The target is an RNA polymerase sigma-70 region 2 domain-containing protein from Actinomycetes.

Target sequence: MTEDVEAAVAATFRQEWSRVVATLIRTTGDWDLAEECAQDAFTRALARWPQDGVPRRPGAWIVTTARNRAVDRLRRRSVEAGKLRELALLGAGPDSEPVREYLTRRLAEVTG

Starting binder: SEALERLLSKLRKQDEEIKEEFIRVFKEEHGGSGLSSDELEVMAKYVFKRTYRSFLERLEREFGN

A model of the two together, with the target as the first chain:
Amino acid sequence: MTEDVEAAVAATFRQEWSRVVATLIRTTGDWDLAEECAQDAFTRALARWPQDGVPRRPGAWIVTTARNRAVDRLRRRSVEAGKLRELALLGAGPDSEPVREYLTRRLAEVTG
Amino acid sequence: SEALERLLSKLRKQDEEIKEEFIRVFKEEHGGSGLSSDELEVMAKYVFKRTYRSFLERLEREFGN
């Protein structure tokens, strides 16, 4: 990691971190997901910018990277939710209590 | 590494400014939530403390020696 990349990441963090995290929390309703996606964007910048150079618009790069990660993570969750519902329809047995508790807790976090 | 330590130092010097910006932006983004400004501020402070600490720890884990 070079001084140019270090300075660009620090400046971009100051400029973008707050908006990226807060926006992802609002649009996804998932604080853990938002945190991870914002972190992924910045850690990816630290890994790639020394090799590829700092982008012309570092803030836009971070926002796009974080948003794309969130979309990917949400798509994976939709597939998993569909699989769980499919198993329930096949009569896999009553295992709704742990799942219901999880969903209730997550809804409370989003609405609280 | 020396470069990682310089980055962490720059971020920590800015942490109060980043915190205040986060609180302001969080309240803007969730203004339609039905929560009061005081409730949003409490949530924003909690989210900031957790999220910022977690990021610094991840940097140490992934880029520290």

All structures and binding effects described here came from prediction, not from laboratory measurement.

The first variant combined the binder mutations M43W and E62Q, and its predicted effect was negative. M43, in the second helix, had rested against the target's W31, whereas the tryptophan lay against target L103 and L107. Position 62 only grazed target T43 either way. Losing the W31 contact was a plausible cause, though the mutations were not tested separately.

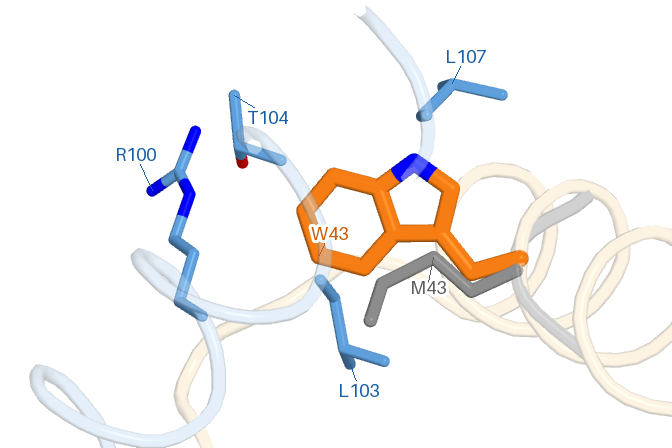
M43W near target R100, L103, T104 and L107, with the old binder overlaid on the new pose (old side chain gray, new one orange, target residues blue). Here and below, any dashes link polar atoms that lie close in one sampled model; the discussion ignores those that don't recur across predictions.

With E28N and L35E, computed binding went down. The neutral asparagine gave up the salt bridge from E28 to target R19, while loop position 35 had no stable target contact before or after. The binder's F26 also lost target I25, and its E29 lost contacts with target T23 and R26, suggesting a looser hold at the end of the first helix.

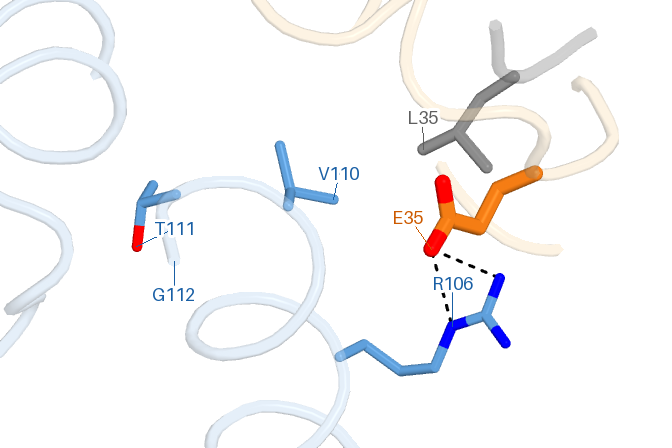
L35E with target R106, V110, T111 and G112.

F48H alone was predicted to be advantageous. Neither side chain at this second-helix position consistently touched the target, so direct contacts did not explain the gain. Elsewhere, binder I18, E21 and F22 picked up target R14, S18 and A22 respectively, while binder L11 lost target A10. The first helix may have settled differently. This variant became the running best.

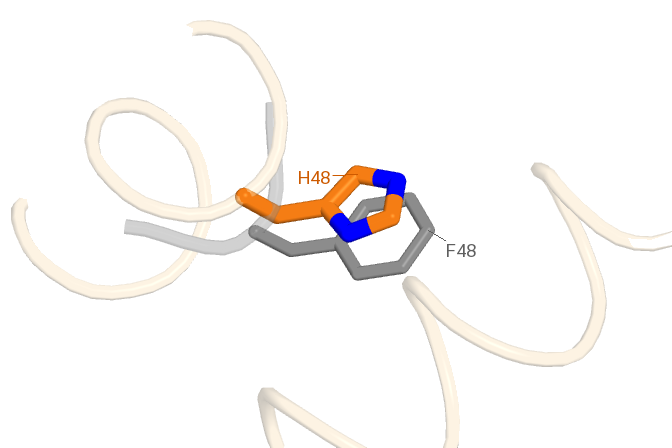
F48H, with no target residue close enough to be drawn.

Pairing F26I with R50A was computed to be unfavorable. The isoleucine touched target A22 and W31 instead of I25, and the alanine could not replace the salt bridges from R50 to target D32 and E35. Removing the arginine also relieved a like-charge approach to target R106, but evidently not enough to compensate. Either mutation could have been responsible.

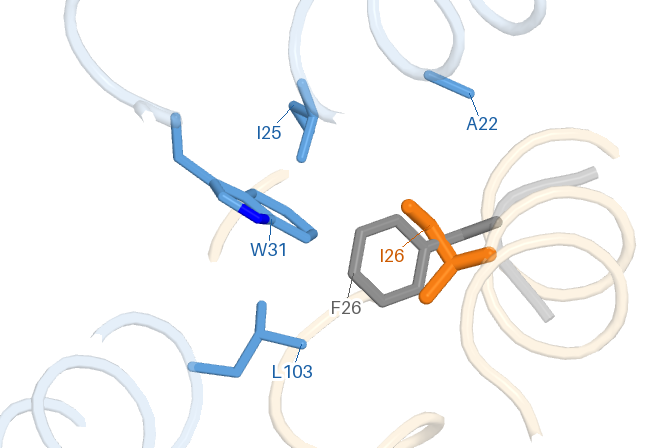
F26I among target A22, I25, W31 and L103.

For V25S with T51I, the predicted effect was negative. V25 had packed against target S18 and R19, and the smaller, polar serine kept only S18. The isoleucine retained the threonine's partners, target W17 and E35, but put a purely nonpolar group beside that acid. Contacts also shifted along the first helix, where binder L7 lost target M1 and E6, so the cause remained ambiguous.

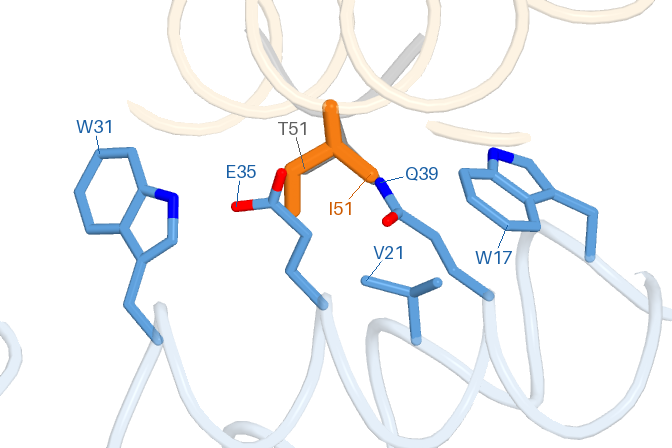
T51I with target W17, V21, W31, E35 and Q39.

V25A and E62D were predicted to be tolerated, leaving the running best unchanged. Unlike serine, alanine kept both target S18 and R19, suggesting that a small nonpolar side chain was enough there. The shortened acid at position 62 still made only marginal contact with target T43.

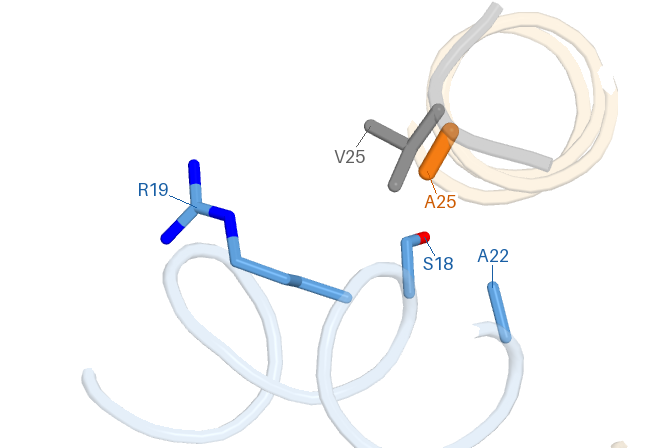
V25A beside target S18, R19 and A22.

Computed binding dropped sharply with L11Q and M43Y, and the model could no longer place the binder with confidence. In the running best, L11 lay against target F13, and M43 against target W31, L103, R106 and L107. A polar amide would be a poor partner for the phenylalanine, and tyrosine might have crowded the other site, but this variant could not distinguish those explanations.

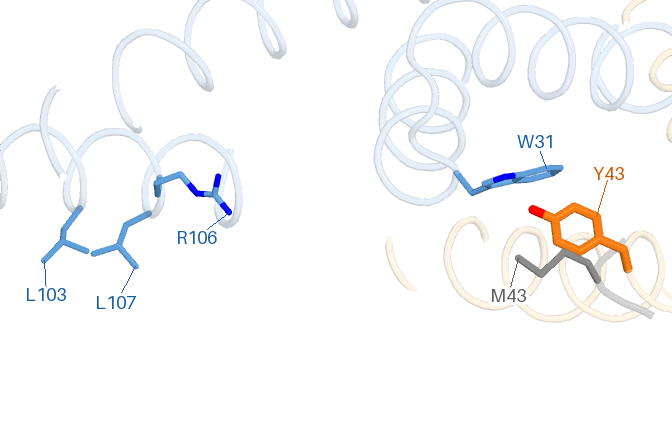
M43Y with target W31, L103, R106 and L107.

The combination of L4K and L7N was predicted to be severely damaging, with no reliable binding pose. L4 had touched target M1, and L7 had nestled among target M1, E6, V9, A10 and L46. Charged and polar replacements probably stripped this mostly hydrophobic patch of its partners, and asparagine is also a weaker helix former than leucine.

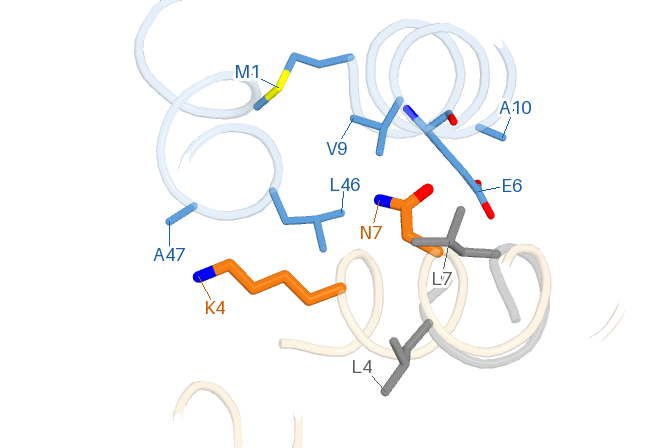
L7N and L4K near target M1, E6, V9, A10, L46 and A47.

When M43Y was paired with V42Y, computed binding stayed about level and the running best was kept. Y43 retained all of the methionine's partners, including target W31, while position 42 moved from target L107 to V110 and T111. Tyrosine could therefore fit at 43, at least in this company, which made L11Q the likelier cause of the earlier collapse.

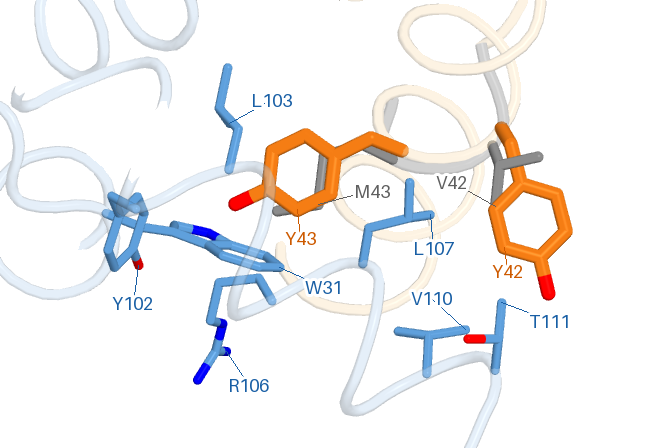
M43Y and V42Y with target W31, Y102, L103, R106, L107, V110 and T111.

The predicted effect of I18V with H30F was neutral, and neither was carried forward. The valine kept target F13, lost R14 and gained a backbone hydrogen bond to S18. The phenylalanine preserved the histidine's packing against target I25, R26 and L103, though not A22. Both swaps roughly conserved side-chain shape, which may explain the tolerance.

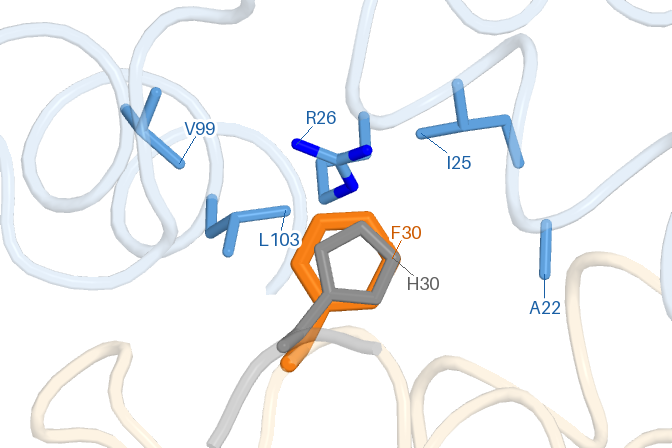
H30F with target A22, I25, R26, V99 and L103.

K10R together with E29R was computed to be unfavorable. E29 had formed salt bridges with target R19 and R26. Arginine kept a hydrogen bond to target T23 but put positive charge near R19, and binder E28 lost its bridge to that residue too. Position 10 meanwhile lost its salt bridge with target E6. The charge reversal looked the likelier cause, although it was not isolated.

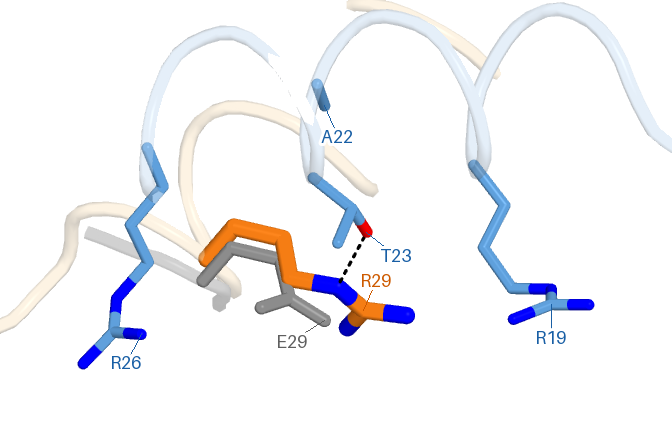
E29R facing target R19, A22, T23 and R26.

F22M and S33A left computed binding essentially unchanged, so the running best stood. Methionine kept the packing against target S18 and V21 and the backbone hydrogen bond to S18, losing only A22. In the loop, position 33 lost a backbone hydrogen bond to target R100. A flexible hydrophobic side chain apparently served about as well as a ring at 22.

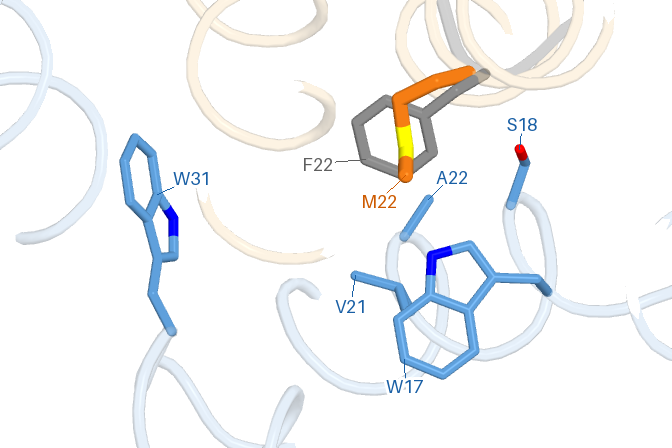
F22M with target W17, S18, V21, A22 and W31.

The single mutation L59Q had a strongly negative predicted effect, and no confident complex emerged. L59, late in the second helix, had only brushed target T43 and L46, too little to explain so large a loss. The leucine may instead have helped hold the binder's helices together, a role poorly suited to polar glutamine.

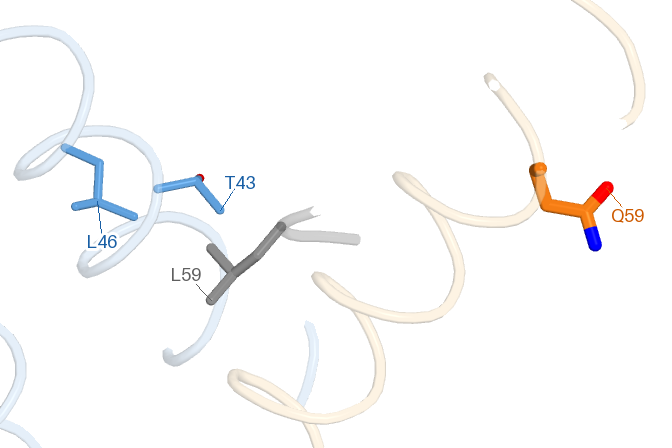
L59Q near target T43 and L46, with the variant overlaid on the earlier design's pose.

Computed binding went up with G31S and Y52L. Loop position 31 made no lasting target contact in either form, and L52 packed against target F13 as the tyrosine had. A smaller, fully nonpolar side chain may have suited that ring better, or serine may have steadied the loop, but the contacts did not settle it. Both mutations joined F48H in the running best.

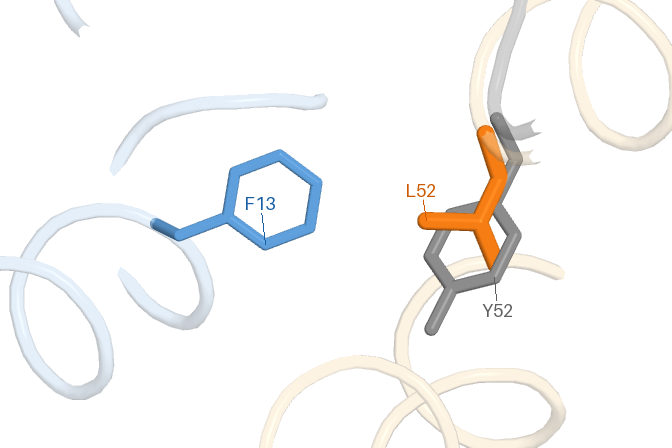
Y52L beside target F13.

The predicted effect of Q14M with V47I was positive. Methionine traded the glutamine's hydrogen bond to the backbone of target A10 for packing against that residue, and it kept target R14. Isoleucine held on to target W31 and, with its extra carbon, also reached I25. Added nonpolar contact at either site or both probably outweighed the loss of a salt bridge between binder R6 and target E6. This variant became the running best.

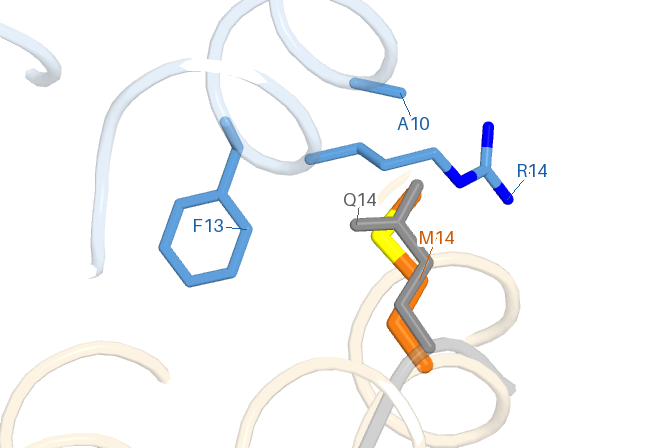
Q14M with target A10, F13 and R14.

On its own, F26E was predicted to be highly damaging and was not kept. The phenylalanine had covered target A22 and I25, whereas the glutamate lost I25 and only skimmed A22 and R26. It formed no salt bridge despite the nearby arginine, so a charge probably sat uncompensated where the target offered a hydrophobic surface.

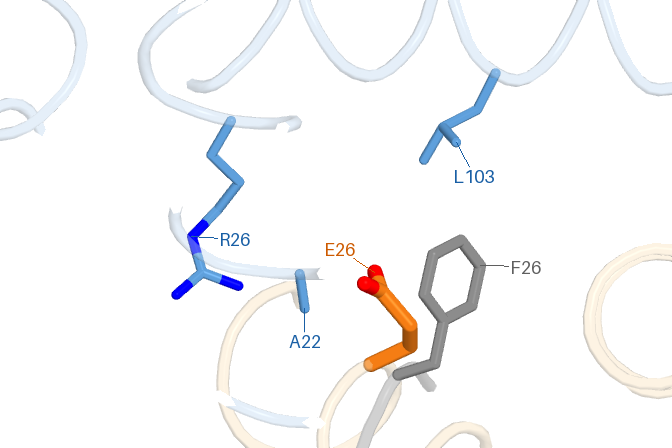
F26E near target A22, R26 and L103, with the old binder overlaid on the new pose.

The best design overall carried Q14M, G31S, V47I, F48H and Y52L. It had a confidently modelled interface, and its computed binding was far better than that of the starting binder.

Final binder: SEALERLLSKLRKMDEEIKEEFIRVFKEEHSGSGLSSDELEVMAKYIHKRTLRSFLERLEREFGN

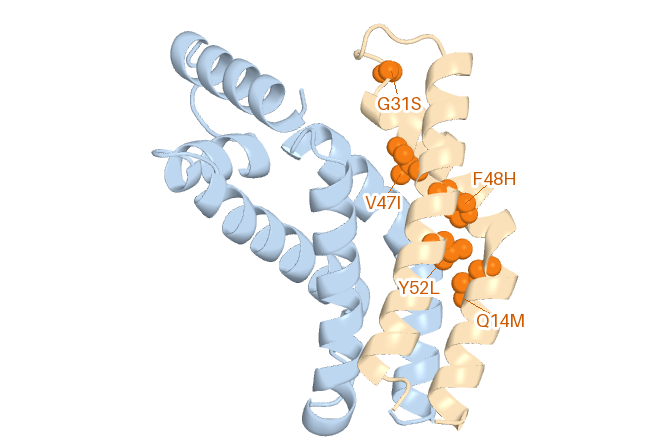
The whole final complex, with the target pale blue, the binder pale orange and the side chains that differ from the start shown as orange spheres.

Against this target, the predictions favored broad hydrophobic coverage from both binder helices. Binder L7 sat against target V9, A10 and L46, with M14 also on A10. Binder L11, I18, L52 and F55 gathered around target F13, while binder F22, F26 and I47 covered the surface formed by target V21, A22, I25 and W31. Binder F63 extended the packing to target T43, L46 and A47, though it was never varied. Somewhat smaller or more flexible nonpolar residues were tolerated at binder positions 18, 22 and 25.

Around that packing, the predictions favored complementary charge: acids at binder 28 and 29 for target R19 and R26, and arginine at binder 50 for target D32 and E35. The untested binder R58 paired similarly with target D40. The clearest things to avoid were a charge at binder 26 and a polar residue at 59, despite its slight target contact. Paired mutations also argued, less directly, against polar residues at 7 and 11 and a positive charge at 29.